The target is a restriction endonuclease type IV Mrr domain-containing protein from Ignisphaera aggregans: MTTIMPNSETYLTPILQLLNRLGVEELSNIVRRAIKLISEKGVSINHVLAELLIYYYLLRQGYSYVSIEESVGIVRCDVYAVKEEFNICIEIEFYSVPQDFVLNRTKYILARHIRKLIQIAKSNIKAAVFAYPYGSIPLVPLEIMKPIDNRSKKKIVELVSSIREMLPLDNSDIDYLMKVEIHSIYIFDIDTGKIYELTPSEAEYLITLYENRVLRK

The starting design is a 90-residue minibinder: DDDDDDDEDLIDLLLDILNAPKNSKKILEKLRKFAKFLLSMAKKNGYPVVKALKSAKKILSAIAKLKGISSKKVPKIEKSIGKKFIKSAQ

Co-folded model of the target and the binder:
Amino acid sequence: MTTIMPNSETYLTPILQLLNRLGVEELSNIVRRAIKLISEKGVSINHVLAELLIYYYLLRQGYSYVSIEESVGIVRCDVYAVKEEFNICIEIEFYSVPQDFVLNRTKYILARHIRKLIQIAKSNIKAAVFAYPYGSIPLVPLEIMKPIDNRSKKKIVELVSSIREMLPLDNSDIDYLMKVEIHSIYIFDIDTGKIYELTPSEAEYLITLYENRVLRK
Amino acid sequence: DDDDDDDEDLIDLLLDILNAPKNSKKILEKLRKFAKFLLSMAKKNGYPVVKALKSAKKILSAIAKLKGISSKKVPKIEKSIGKKFIKSAQ
Repeated sequence: MTTIMPNSETYLTPILQLLNRLGVEELSNIVRRAIKLISEKGVSINHVLAELLIYYYLLRQGYSYVSIEESVGIVRCDVYAVKEEFNICIEIEFYSVPQDFVLNRTKYILARHIRKLIQIAKSNIKAAVFAYPYGSIPLVPLEIMKPIDNRSKKKIVELVSSIREMLPLDNSDIDYLMKVEIHSIYIFDIDTGKIYELTPSEAEYLITLYENRVLRK
Repeated sequence: DDDDDDDEDLIDLLLDILNAPKNSKKILEKLRKFAKFLLSMAKKNGYPVVKALKSAKKILSAIAKLKGISSKKVPKIEKSIGKKFIKSAQ
């Protein structure tokens, strides 16, 4: 029994269309991996398309090694990339939430971000990147996007306390969150093939403006 | 089971097209080979004929667009392969 044929058009065509939008002239084994992730592992097509988009973006930015769905020690990275001594783990956030957590959606998403950041901080990965689809507001914790020297341990303890029932953490985990680096935030658009890379300061500014506009009223 | 090898063979044929130079004279031959294999897999697995042809057309159009293959040449391939596929399914 083949895993490709029944639904091949539903993912082969979108993959090919993305490659065309990106102007890819030379291919690696990444396209084979992308097809197999969908057909054999059940990863959603939109998730794999985002991974491919980021994969090629990072190659064009001069990263010498880029992979998708790679485990680096205890950390599973949607995209992993290396440039000289610098390496990053990219986590793609479509904000999918299991049915059991629909009523606690924001808390669940926050816990997922914190878990990834702690895992990265405990690894030899230099920095995290969070990637969001165009039109989404990044829900990365604002205090952790601040420069390391500007972070309030009190606010991080409050953050960790707010998600305690989903993610029990200890004092060493808080220390990791005080030190972990976010390199950038990506906003990706599969339909255009574009990535908008924001510095942590730019992303913090935009989230703060959104919160002031929406929440103050 | 030979069906898992078919998946790898299909991917090999696809990548052979994608890695070929644009405007290569062999690219239409590669496209015909890919299309025949895709439809042969559909027949082997009992996939409905009309749906198989529709899927193949969409995939072939996407490949042709990516590789700069003339829009006039793709319908000829689709018609030729479709006729053979319908005959073999009857």

The site spans the target's N-terminal stretch and a helical surface, where hydrophobic Leu16, Leu19, Leu27, Val31 and Ile35 lie beside charged Arg32 and Lys36. All structures and binding effects here are model predictions, not experimental findings. Each round is compared with the template, the best design so far.

Round 1 combines I11Y, L38W and L66T, one in each binder helix, and computed binding drops sharply. Originally, Ile11 rests against target Ile4, Arg32 and Ile35, Leu38 against target Met5, and Leu66 against target Leu19 and Asn20. The variant cannot be placed reliably, and no single change can be blamed.

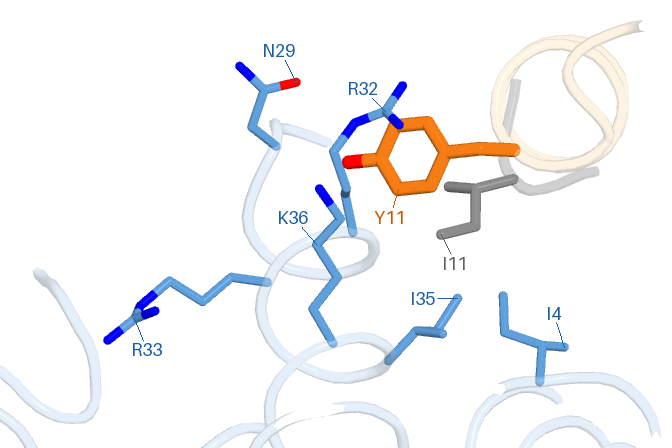
I11Y overlaid on the earlier pose near target Ile4, Arg32 and Ile35, with the old side chain gray, the new one orange and target residues blue. In every panel, a dashed line is a polar contact in that particular model; the text follows the consensus of the predictions, so the two can differ.

Round 2 tries D7R, A42M and K65I, which are computed to be unfavorable. In helix 1, position 7 trades hydrogen bonds to target Thr2 and Thr3 for a salt bridge to Glu40. Binder positions 38 and 42 lose their packing against target Met5, while 65 stays peripheral. The new salt bridge may not repay those losses.

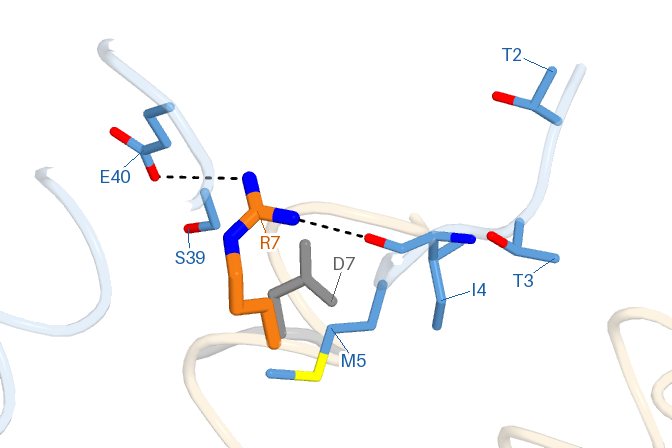
D7R with target Thr2, Thr3, Met5, Ser39 and Glu40.

Round 3 makes K67M in helix 3, and computed binding goes down. Neither side chain keeps in touch with the target, so the contacts offer no explanation.

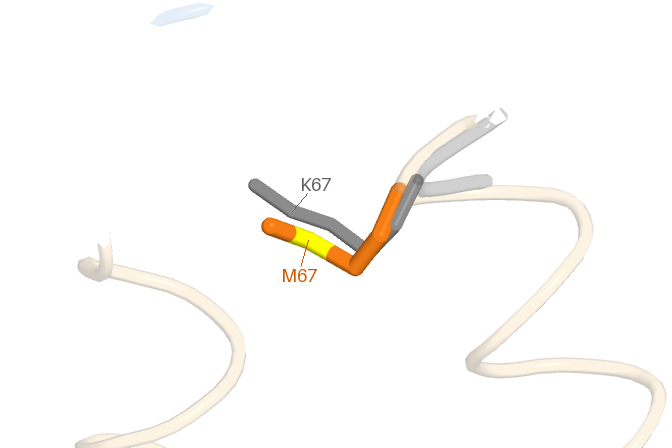
K67M, with no target residue near enough to draw.

In round 4, E8A in helix 1 is predicted to weaken binding. Glu8 forms salt bridges with target Arg32 and Lys36, which alanine cannot do. That loss plausibly explains why the binder's placement becomes uncertain.

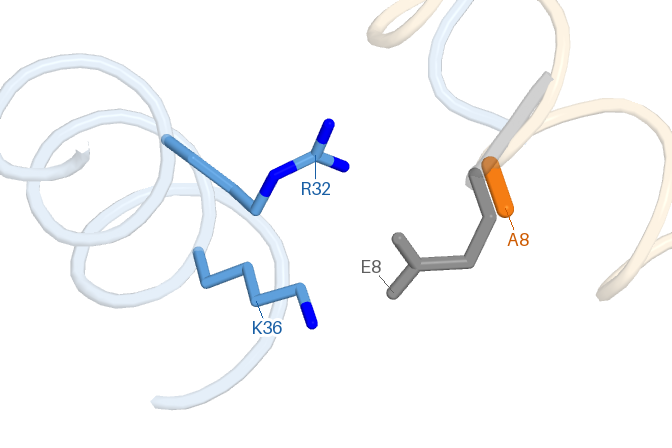
E8A beside target Arg32 and Lys36.

Round 5 brings D3E, Y47W and K58G, a set strongly disfavored by the calculation. In the template, Asp3 hydrogen-bonds to the backbone of target Met1, the loop residue Tyr47 to that of target Pro6, and Lys58 lies against target Glu9. With all three altered, no dependable complex emerges to show which matters.

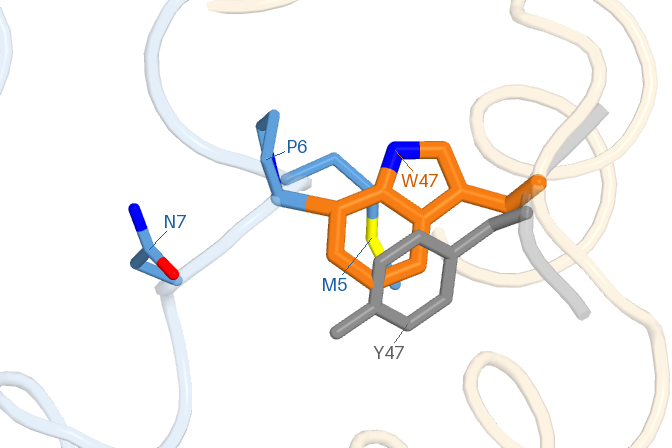
Y47W near target Met5, Pro6 and Asn7.

Round 6, L15F in helix 1, is computed to be unfavorable. Leucine sits against target Val31 and Arg32, whereas the variant has no clear binding position. A rigid aromatic ring may be too bulky here.

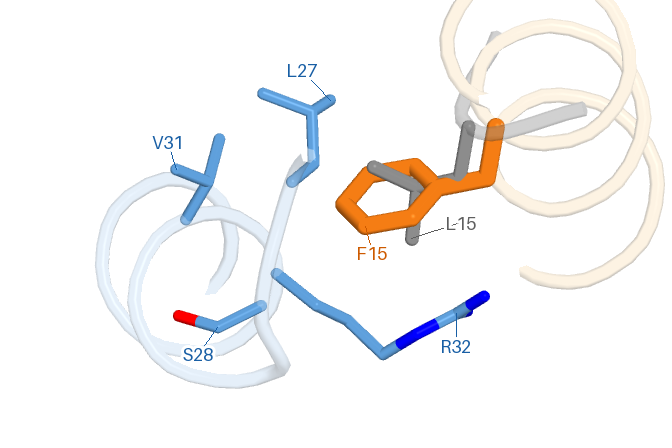
L15F with target Leu27, Ser28, Val31 and Arg32.

Round 7 joins L15I, L38Y and K67M, and computed binding goes up. Ile15, the same size as leucine but differently branched, keeps the contacts with target Val31 and Arg32. Tyr38 leaves target Met5 and only grazes Ser8 and Glu9, while binder Met67, unfavorable alone earlier, still makes no lasting contact. The contacts do not reveal the source of the gain. All three changes enter the template.

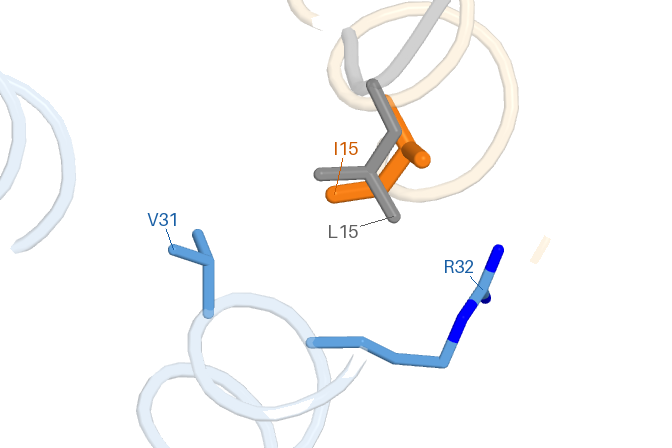
L15I against target Val31 and Arg32.

In round 8, L66K in helix 3 is disfavored by the calculation. Lysine retains the packing against target Leu19 and Asn20 and adds a hydrogen bond to the Val24 backbone. Bringing a charge onto this largely hydrophobic patch may cost more than the bond returns.

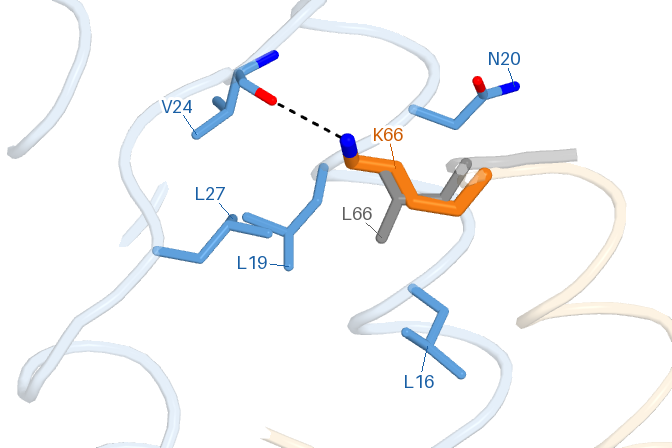
L66K among target Leu16, Leu19, Asn20, Val24 and Leu27.

Round 9 tests L10H, I15F and L66I, which are predicted to weaken binding greatly. Leu10 has no stable contact to lose, but Ile15 covers target Val31 and Arg32, and Leu66 covers target Leu19 and Asn20. The variant has no trustworthy placement, echoing the earlier phenylalanine at 15, though the other changes could contribute.

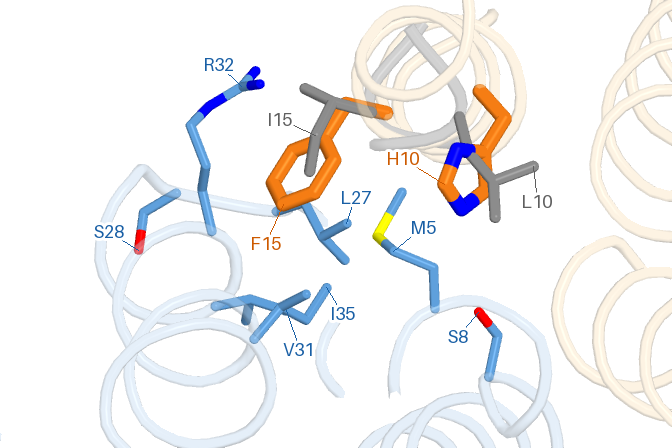
I15F and L10H with target Met5, Ser8, Val31, Arg32 and Ile35.

With E8D, N19S and A42K in round 10, computed binding goes down. The shorter Asp8 keeps the salt bridge to target Lys36 but loses Arg32. Binder Ser19 is marginal, like the asparagine it replaces, and Lys42 gains hydrogen bonds to target Asn7 and Ser8. The missing bridge may matter, as may packing lost by binder Leu18 and Lys58.

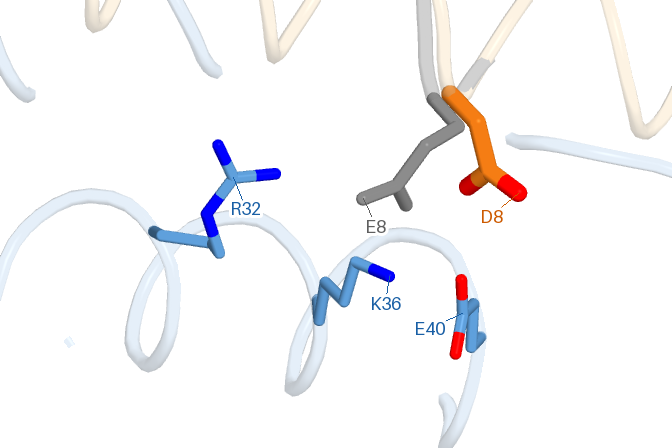
E8D near target Arg32, Lys36 and Glu40.

Round 11, A42E in helix 2, is predicted to strengthen binding. Alanine only brushes target Met5, while the longer glutamate reaches Asn7. Binder Ser55 also gains a hydrogen bond to that asparagine, and Tyr47 meets target Ile4, suggesting a better seating of the N-terminal stretch. Glu42 joins the template.

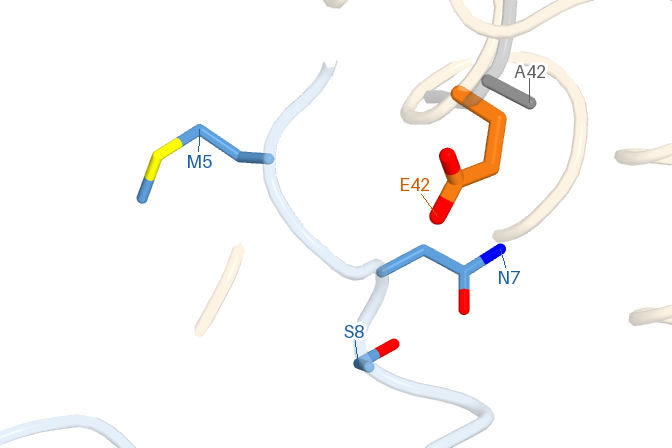
A42E with target Met5, Asn7 and Ser8.

In round 12, I11Q in helix 1 sends computed binding far down. Isoleucine nestles against target Arg32, Ile35 and Lys36, but glutamine keeps only Ile35, and binder Glu8 loses its salt bridges. A hydrophobic side chain here probably helps position the target's long, charged side chains for pairing.

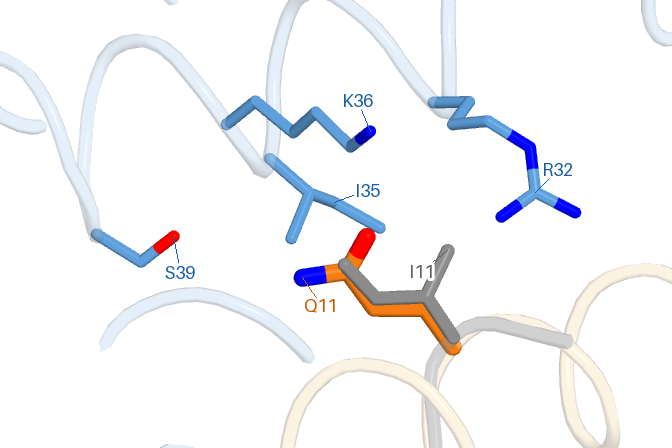
I11Q beside target Arg32, Ile35, Lys36 and Ser39.

Round 13 combines Y38R, Y47E and S55W and is computed to be highly unfavorable. In the template, Tyr47 and Ser55 hydrogen-bond to target Asn7, with Tyr38 at the fringe. New charges and a large ring may disrupt this cluster, but the modelled complex is too uncertain to say how.

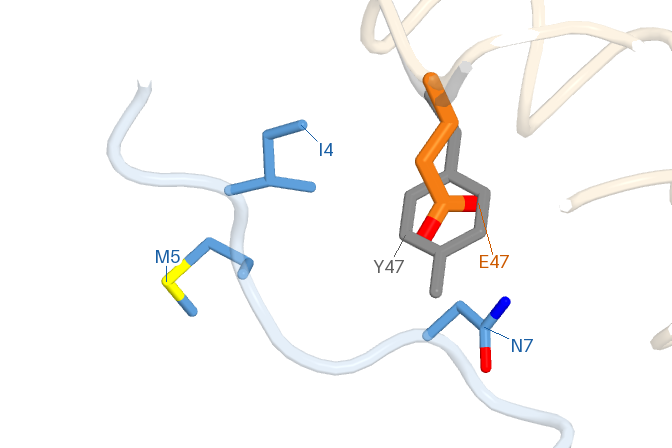
Y47E overlaid on the earlier pose near target Ile4, Met5 and Asn7.

Round 14 introduces D7F, Y47M and V50A, and the calculation favors them. Asp7 has no steady partner by now, whereas Phe7 lies across target Ser8, Tyr11, Ile35 and Ser39. Met47 touches target Asn7 without tyrosine's hydrogen bond, binder Glu42 loses its contact there, and position 50 remains outside the interface. The new aromatic packing is a plausible cause, though it is not tested alone. All three changes are carried forward.

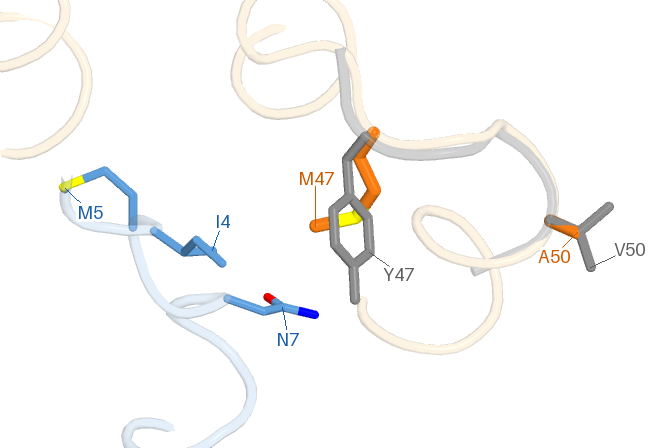
Y47M and V50A with target Ile4, Met5 and Asn7.

In round 15, E8D, L10I and L66T are predicted to weaken binding. Asp8 preserves the salt bridge to target Lys36, and position 10 gives up only a glancing contact. Thr66 exchanges packing against target Leu19, Asn20 and Leu27 for a hydrogen bond to the Leu16 backbone, so lost hydrophobic coverage is a reasonable suspect.

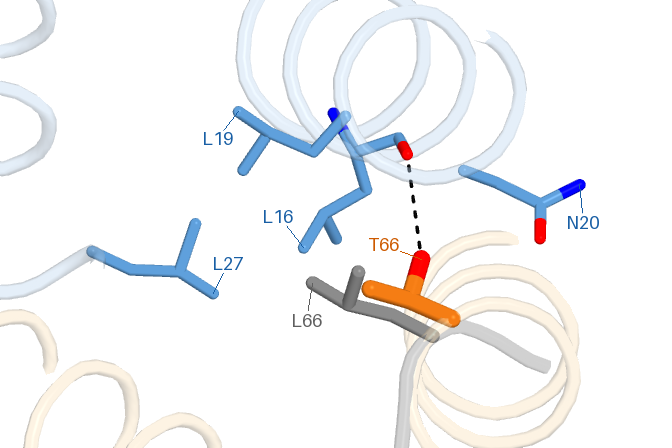
L66T among target Leu16, Leu19, Asn20 and Leu27.

The best design comes from round 14, carries D7F, L15I, L38Y, A42E, Y47M, V50A and K67M, and is predicted to bind far better than the start: DDDDDDFEDLIDLLIDILNAPKNSKKILEKLRKFAKFYLSMEKKNGMPVAKALKSAKKILSAIAKLMGISSKKVPKIEKSIGKKFIKSAQ

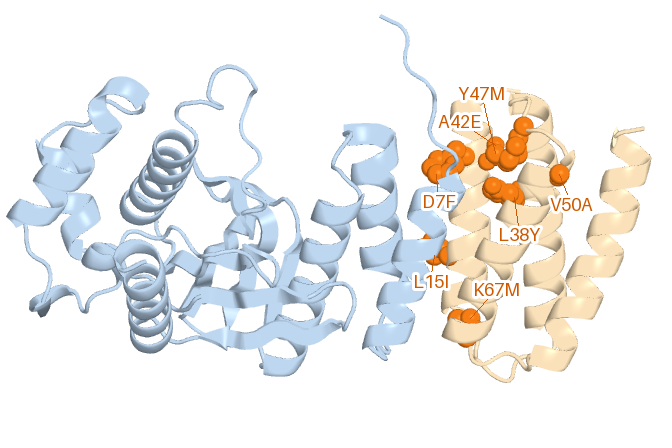
The final complex, with the target pale blue, the binder pale orange and side chains that differ from the start as orange spheres.

Against this target, the predictions favor a hydrophobic face on binder helix 1. It has an aromatic ring at 7 and aliphatic side chains at 11, 15 and 18, covering target Ile35, Val31 and Leu27. Alongside, binder Glu8 and Asp12 pair with target Lys36 and Arg32. Helix 3 places Ala62 on target Leu16 and Leu66 on target Leu19 and Leu27, while binder Tyr38, Met47 and Ser55 surround target Asn7. Glutamate at binder position 42 is favored in isolation, although its direct contact does not persist.

The predictions argue against alanine at binder position 8, glutamine at 11, phenylalanine at 15 and lysine at 66. Combinations that shorten Glu8 or replace Leu66 also fare poorly, even when they add hydrogen bonds.